How do you grip a surface that is part exposed backbone, part grease and part charge? This site, on a toxin from Pseudomonadota, sets a strand edge beside a helix where hydrophobic and charged side chains mingle. Our binder is a nanobody, numbered sequentially along its chain. Every structure and outcome here is computed, with none measured in the lab.

Target: MTGERLCILRLTSQAEADLEEIWLYGESEWSAAQADRYVDGLMAVLNLLCDMPGIARERMEFRPLVRIHPSGSHLIIYRMEEGGNLDVLRILGGCQNWRRLLEVLE

Starting nanobody: EVQLVESGGGLVQAGGSLRLSCAASGFTFNIYSMTWYRQAPGKEREWVAAINRNGVTLYADSVKGRFTISRDNSKNTVYLQMNSLKPEDTAVYYCNVLAYIGPGTYQSYWGQGTQVTVSS

Computed backbone of the complex, before any changes:
């Protein structure tokens, strides 16, 4: 391995909003430093998914077909684009009604 | 062109220390989080430590208290001080940045890695 695989990670507008909500919640409940740590952890997991996107199976029960991978208290909802780039569709709390939220992604 | 070059790896006995460096170029270093990962033979690459632009650090549980990540923005360099090394720390260590390239869009860049071998 020479590190030659370059991945482009794309967050949808909704996923960006999800990250902002996560940061604001962490800042209000704990601190800016803790919110930074949590979001940095999420970004580190997203980076690993970019490198090894097949670690989570496709979930055939949803449209569009998505992959789901946990990070901390959240679930990363993503899919592979043509060409191997990673699209992050949502970052949802593990206790939310995420199945219902995914049903409106179409 | 983004480039990341790791150095400082080597062979060390258990309980020893090493300091890794990652020299970065081709991007505005001081505004990005920098992250160390490692990959042992036959295992998946794993996250080790991260430091954001404000110096806030985060560590994997397996290295907390033993490893310290730091950065020197004047040298565009991130460091990993590894103390109390164990054989299970044996891996290739990689430096990484997720570089912003447009709205919601990041490109992942990896260095070529530096080998750390901890003998028992």
């Amino acid at each position: 391995m020479t590190g030659e695989r370059l991945c482009i990670l794309r967050l949808t507008s909704q996923a960006e909003a999800d990250l902002e909500e996560i940061w604001l919640y962490g800042e209000s409940e704990w601190s800016a430093a803790q919110a930074d740590r949590y979001v940095d952890g999420l970004m580190a997991v997203l980076n690993l998914l970019c490198d090894m996107p097949g670690i989570a199976r496709e979930r055939m029960e949803f449209r569009p077909l998505v992959r789901i991978h946990p990070s901390g208290s959240h679930l990363i909802i993503y899919r592979m684009e043509e060409g191997g780039n990673l699209d992050v569709l949502r970052i949802l709390g593990g206790c939310q009604n995420w199945r219902r939220l995914l049903e409106v992604l179409e | 062109e983004v480039q990341l070059v790791e150095s400082g790896g080597g062979l060390v006995q258990a309980g020893g220390s090493l300091r890794l460096s990652c020299a970065a170029s081709g991007f505005t270093f001081n505004i990005y989080s920098m992250t160390w990962y490692r990959q042992a033979p036959g295992k998946e690459r794993e996250w080790v430590a991260a430091i954001n632009r404000n110096g806030v650090t985060l560590y994997a549980d397996s290295v907390k208290g033993r490893f310290t990540i730091s950065r020197d923005n004047s040298k565009n360099t991130v460091y990993l001080q590894m103390n109390s090394l164990k054989p299970e720390d044996t891996a290739v260590y990689y430096c990484n940045v997720l570089a912003y390239i447009g709205p919601g869009t990041y490109q992942s860049y990896w260095g070529q890695g530096t080998q750390v071998t901890v003998s028992s």

In the starting model, the binder's CDR3 loop pairs with the target's strand at Cys7, Leu9 and Leu11, while CDR2 and the framework meet the helix from Asp36 to Leu48. All mutations are in the binder.

Will the target be bound less tightly after Thr57 to Asn and Pro103 to Gly?

Result: Yes, much less tightly, the prediction says. Thr57 in CDR2 hydrogen-bonds through its backbone to the target's Arg37, and Pro103 in CDR3 grazes the target's Glu16. The variant has no reliable pose. Trading rigid proline for glycine may loosen the loop, but either mutation could be responsible.

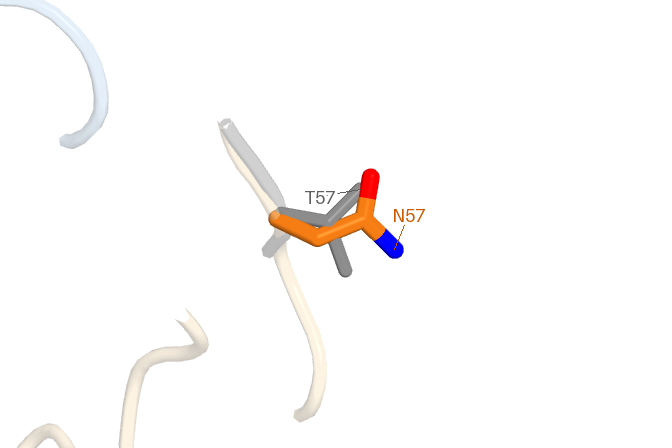
Thr57 to Asn overlaid on the earlier pose, old side chain gray and new orange, with no target residue (otherwise blue) near enough to draw. Only one of the repeated predictions is pictured each time, with dashes for its possible hydrogen bonds; some don't hold up in repeat predictions, and the text doesn't count them.

Is Ser33 to Arg with Leu98 to Pro harmful or helpful?

Result: Harmful to predicted binding. Ser33 in CDR1 only brushes the target's Asp40, while Leu98 in CDR3 rests against the target's Leu9. Arginine might suit the acid, but proline removes a backbone NH and could distort CDR3. No trustworthy pose emerges to check either idea.

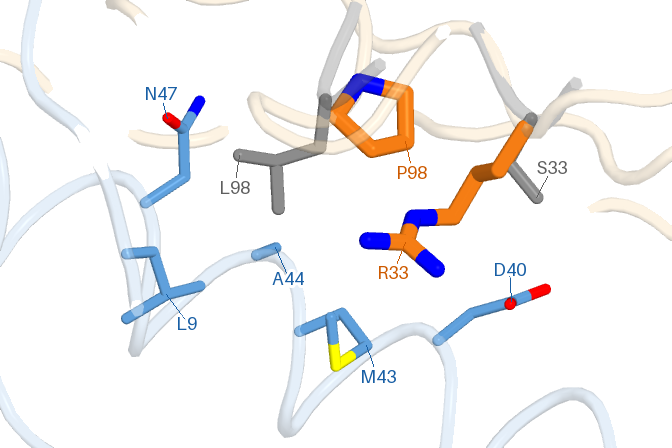
Ser33 to Arg and Leu98 to Pro on the earlier pose, with the target's Leu9, Asp40 and Met43.

If Thr57 to Ile and Ser108 to Leu were the only differences from the running best, would binding remain the same?

Result: No, it is predicted to decrease. Ser108 in CDR3 pairs with the backbone of the target's Cys7 and hydrogen-bonds to its Asn47. Leucine has no hydroxyl to offer, a plausible cost, though Thr57 changes too and the new pose is uncertain.

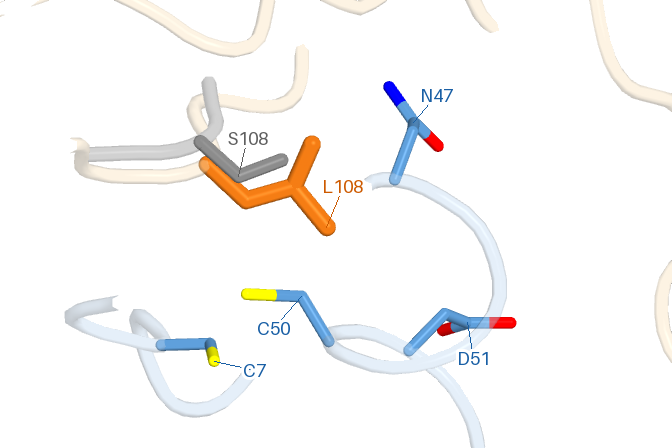
Ser108 to Leu near the target's Cys7, Asn47 and Asp51.

Is the variant with Thr57 to Tyr and Tyr106 to Phe an improvement or a regression?

Result: A large predicted regression. Tyr106 in CDR3 pairs with the backbone of the target's Leu9 and lies against Leu9, Leu11 and Met43. Phenylalanine keeps the ring, yet no convincing pose survives. The missing hydroxyl and the added bulk at 57 are both suspects.

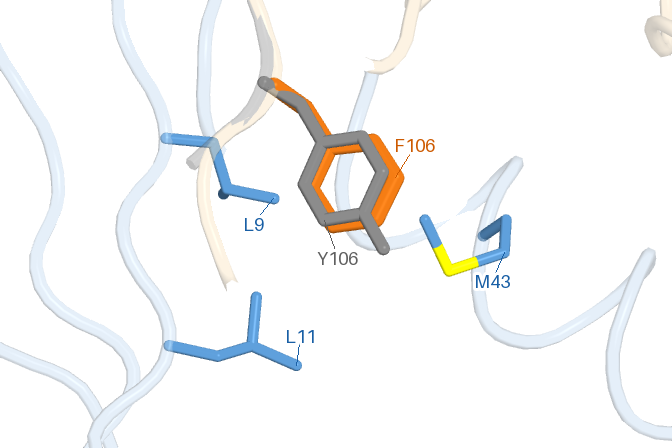
Tyr106 to Phe beside the target's Leu9, Leu11 and Met43.

Would you expect Thr57 to Gln and Gly104 to Val to destabilise the complex?

Result: Yes, the modelled complex is strongly destabilised. Gly104 in CDR3 uses its backbone to hydrogen-bond with the target's Leu11 and Glu16. Valine branches right beside the backbone and may fit awkwardly, but with no dependable pose and Thr57 also changed, that is a guess.

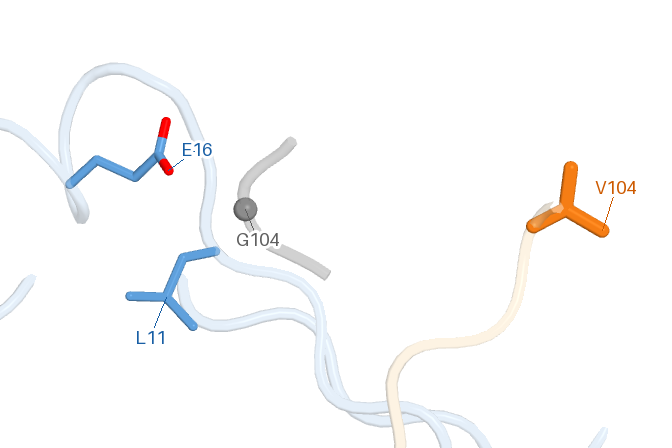
Gly104 to Val on the earlier pose, with the target's Leu11 and Glu16.

Will the target be held less tightly after Ser33 to Tyr and Leu58 to Ile?

Result: No, about equally tightly in the model. Tyr33 reaches further than serine, hydrogen-bonding to the target's Asp40 and touching Met43. Ile58 in CDR2 keeps leucine's contact with the target's Arg37 and adds Asp40. However, the binder's Asn52 and Thr57 lose their hydrogen bonds to the helix, so gains and losses seem to cancel. The starting design remains the running best.

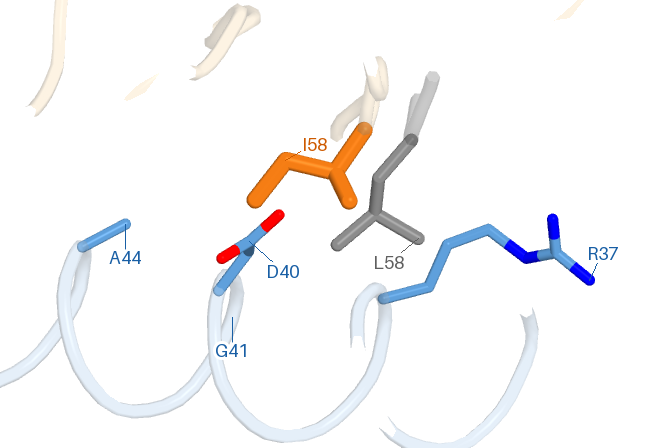
Leu58 to Ile near the target's Arg37 and Asp40.

Does Leu98 to Glu with Gln107 to Glu harm or help?

Result: It harms predicted binding badly. Leu98 and Gln107, both in CDR3, lie against the target's Leu9 and Ile8 respectively. Charges are costly to bury against such greasy partners, which may be why the binder finds no clear pose.

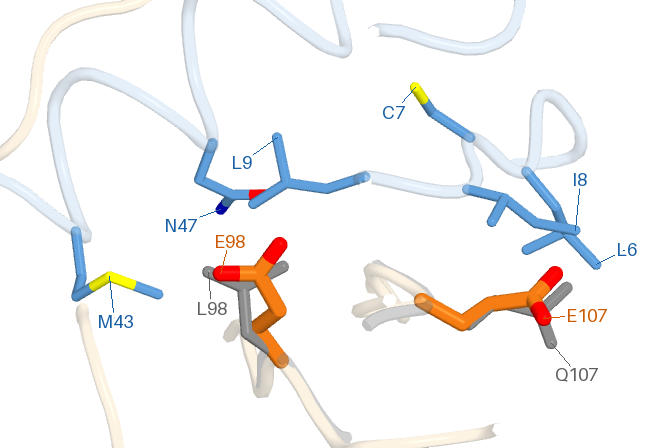
Leu98 to Glu and Gln107 to Glu on the earlier pose, with the target's Ile8, Leu9 and Met43.

With only Ile101 to Gly and Gln107 to Glu, would binding remain the same?

Result: No, the computed binding decreases. Ile101 in CDR3 skims the target's Ile8, which Gln107 also contacts. The pose becomes unreliable, perhaps because this patch loses hydrophobic cover while gaining a charged neighbour.

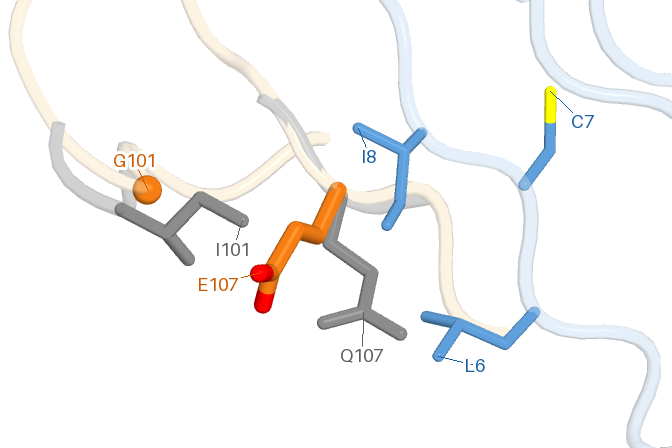
Ile101 to Gly and Gln107 to Glu near the target's Leu6, Cys7 and Ile8.

Is Leu98 to Tyr an improvement or a regression over the running best?

Result: A steep regression in predicted binding. Leucine nestles against the target's Leu9, whereas tyrosine yields no credible pose, and this time the mutation acts alone. Taken with the proline and glutamate designs, this suggests the space suits a medium-sized aliphatic side chain.

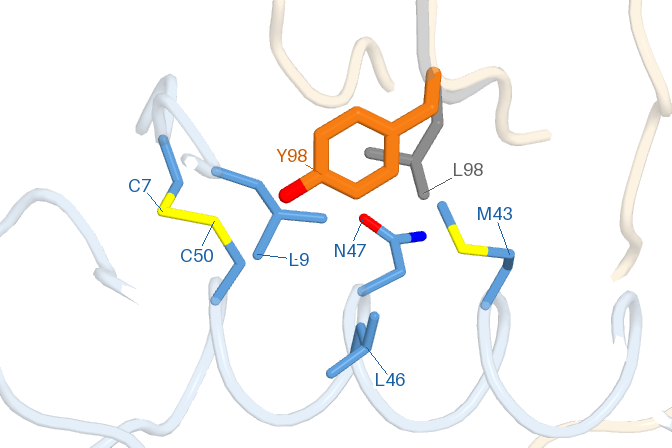
Leu98 to Tyr on the earlier pose, among the target's Leu9, Met43 and Asn47.

Should Thr105 to Ile and Ser108 to Asn destabilise the complex?

Result: Yes, it is likely much less stable. Thr105 in CDR3 leans on the target's Arg10, and Ser108 bonds to its Cys7 and Asn47. Asparagine is polar but larger than serine, so size may matter at 108. The uncertain pose leaves Ile105's share unknown.

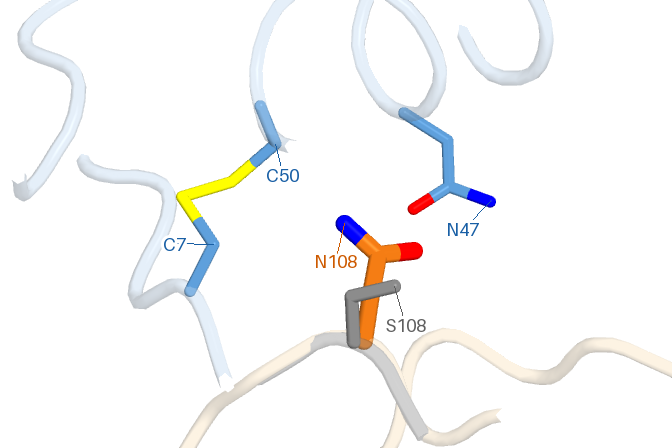
Ser108 to Asn on the earlier pose, beside the target's Cys7 and Asn47.

Will the grip on the target weaken after Tyr106 to Leu and Ser108 to Asn?

Result: Yes, it is predicted to weaken sharply. Both original residues pair with the target's strand, and leucine also gives up the ring that covers the target's Leu9, Leu11 and Met43. Disturbing both may undo the pairing, though no firm pose confirms it.

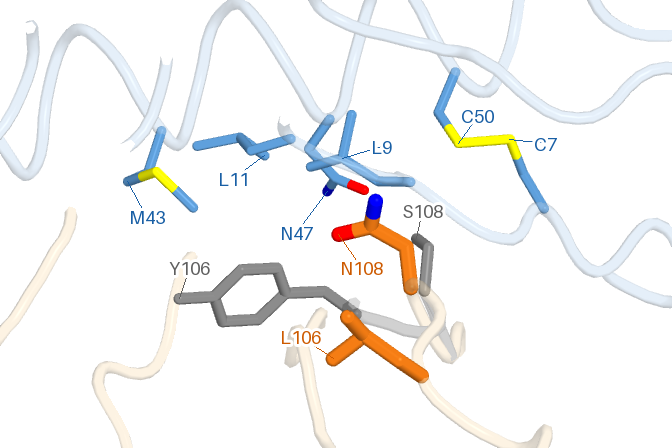
Tyr106 to Leu and Ser108 to Asn on the earlier pose, with the target's Cys7, Leu9, Met43 and Asn47.

Is Leu58 to Phe with Leu98 to Tyr harmful or helpful?

Result: Very harmful, going by the prediction. The leucines contact the target's Arg37 and Leu9 respectively, and the aromatic version has no settled pose. Tyr98 is already costly alone, so we learn little about Phe58.

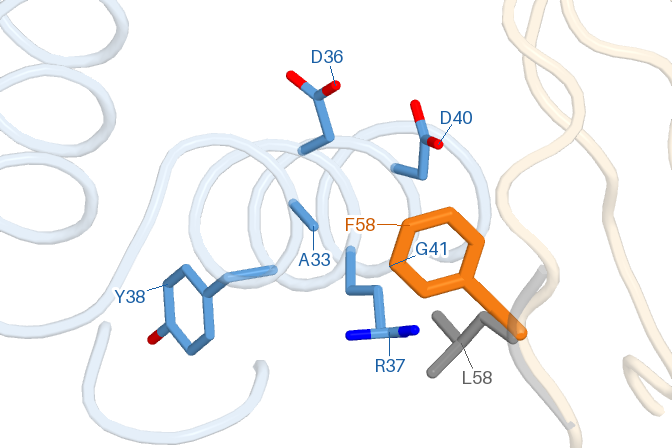
Leu58 to Phe on the earlier pose, near the target's Asp36, Arg37 and Asp40.

If only Ser33 to Ile and Gly104 to Arg were changed, would binding stay the same?

Result: No, it is predicted to increase. Ile33 lies against the target's Asp40, Met43 and Ala44, where serine hardly reached. Arg104 keeps glycine's backbone pairing with the target's Leu11, adds another hydrogen bond to that backbone, and stretches along Ser13 and Glu16. Its long, positive side chain plausibly suits the nearby acid, though the credit cannot be divided.

The pose shifts, giving the binder's Arg53 a salt bridge to the target's Asp36 and costing framework Tyr37 its hydrogen bonds to the helix. Both mutations enter the running best.

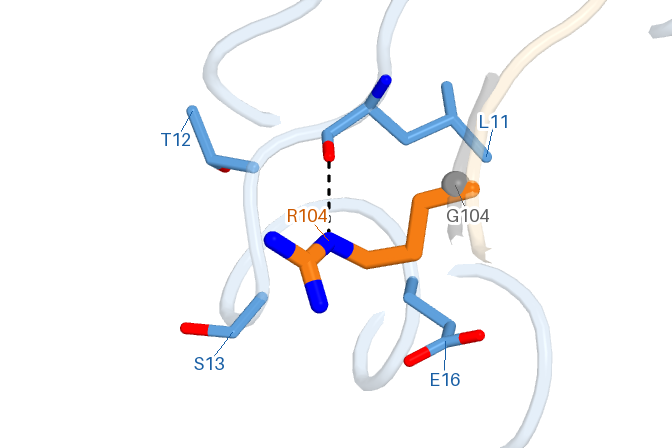
Gly104 to Arg alongside the target's Leu11, Thr12, Ser13 and Glu16.

Is Phe29 to Asp an improvement or a regression?

Result: A large predicted improvement. Neither residue at this CDR1 position makes lasting contact with the target, so the effect is presumably indirect, perhaps through loop shape. The binder shifts again: its Tyr37 regains hydrogen bonds to the target's Ala44 backbone and Asn47, and its Tyr32 meets Met43. Meanwhile Ile33 keeps only Asp40, and Arg53's salt bridge goes. Asp29 is carried forward.

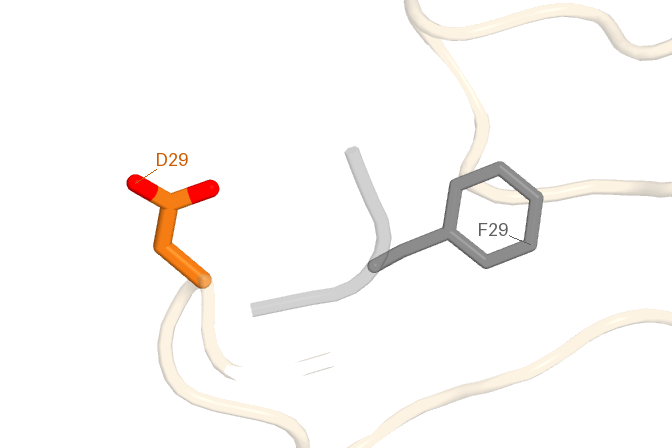
Phe29 to Asp, with the old binder overlaid on the new pose and no target residue near enough to draw.

Would you expect Ile33 to Asn and Pro103 to Arg to destabilise the complex?

Result: No, it is likely stabilised. Asn33 only grazes the target's Asp40 and Met43, where isoleucine pressed on Asp40, and neither proline nor arginine at 103 holds a steady contact. These local changes do not explain the gain. Further away, framework Trp110 now pairs with the backbone of the target's Arg5, extending the strand pairing, although the binder's Tyr32, Leu98 and Ile101 lose some packing. This becomes the running best.

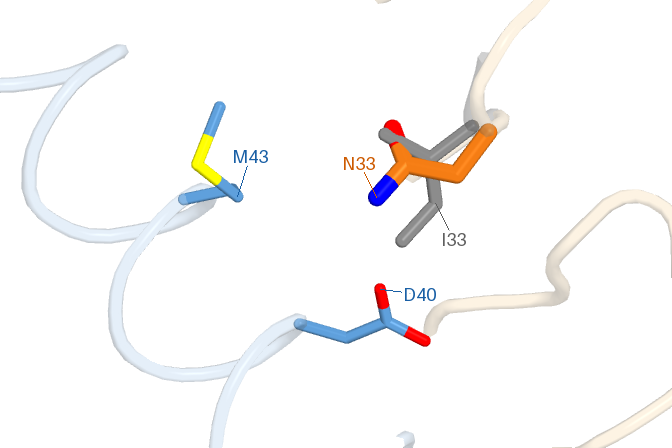
Ile33 to Asn near the target's Asp40 and Met43.

Will the target be bound less tightly after Thr105 to Trp and Tyr106 to Val?

Result: Yes, far less tightly in the model. The binder adopts a different pose. Threonine only skimmed the target's strand, whereas Trp105 lodges among its Leu19, Trp23, Val39 and Met43. Val106 still touches the target's Leu11 and Met43 but loses tyrosine's backbone pairing with Leu9. The new hydrophobic contacts apparently cannot repay the lost alignment.

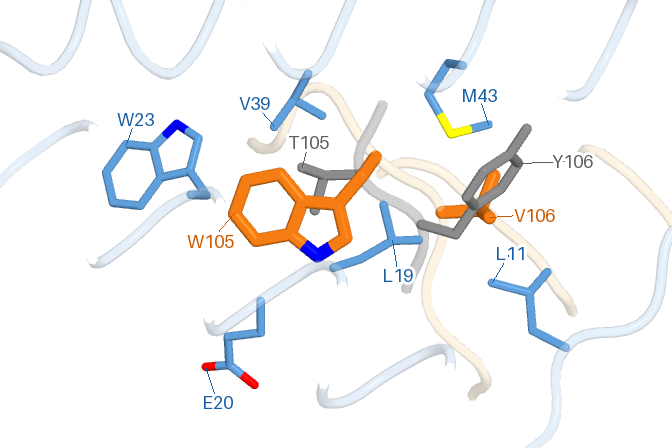
Thr105 to Trp and Tyr106 to Val, with the old binder on the new pose, among the target's Leu11, Leu19, Trp23 and Met43.

Is Tyr100 to His with Ser108 to Tyr harmful or helpful?

Result: Severely harmful to computed binding. Tyr100 in CDR3 has no persistent target contact, while Ser108 bonds to the target's Cys7 and Asn47. No reliable pose remains. Crowding at 108 would fit the leucine and asparagine designs, though none changes that position alone.

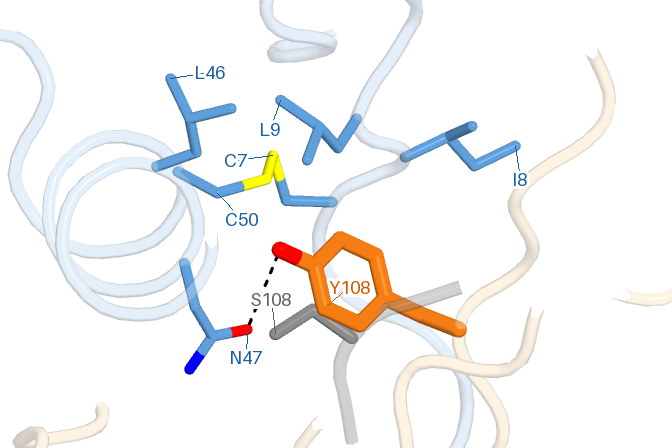
Ser108 to Tyr among the target's Cys7, Leu9 and Asn47.

The best design overall carries Phe29 to Asp, Ser33 to Asn, Pro103 to Arg and Gly104 to Arg. It is predicted to bind far better than the start, with a confidently modelled interface.

Final nanobody: EVQLVESGGGLVQAGGSLRLSCAASGFTDNIYNMTWYRQAPGKEREWVAAINRNGVTLYADSVKGRFTISRDNSKNTVYLQMNSLKPEDTAVYYCNVLAYIGRRTYQSYWGQGTQVTVSS

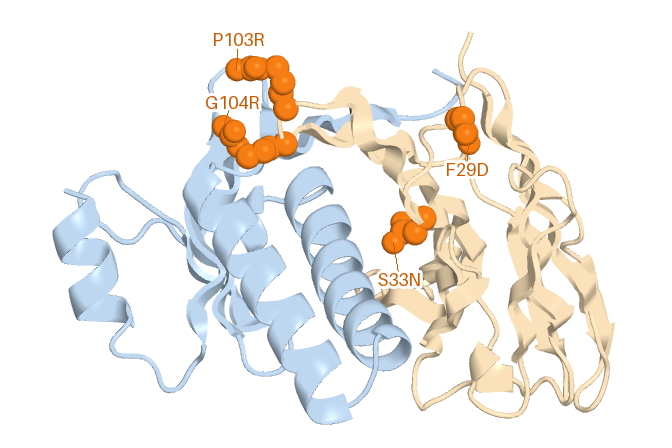
The final complex, target pale blue and binder pale orange, with side chains that differ from the start as orange spheres.

So what does this target want? The predictions favor a binder that pairs along its strand, with binder positions 104, 106, 108 and 110 meeting the target's Leu11, Leu9, Cys7 and Arg5. They favor a long arginine at 104, tyrosine at 106 over the target's Leu9, Leu11 and Met43, small polar serine at 108, and leucine at 98, which ends up against the target's Met43.

Along the helix, the favored design offers polar partners: its Tyr37 and Asn96 bond to the target's Asn47, its Asn52 and Asn54 to Asp36, and its Arg45 forms a salt bridge with Asp51. Position 33 accepts varied side chains, and aspartate at 29 helps from outside the interface.

The clearest thing to avoid is tyrosine at 98. Paired mutations also warn, less directly, against bulk at 108, glutamate at 98 or 107, replacing Thr57 or Tyr106, and trading strand pairing for extra hydrophobic contact.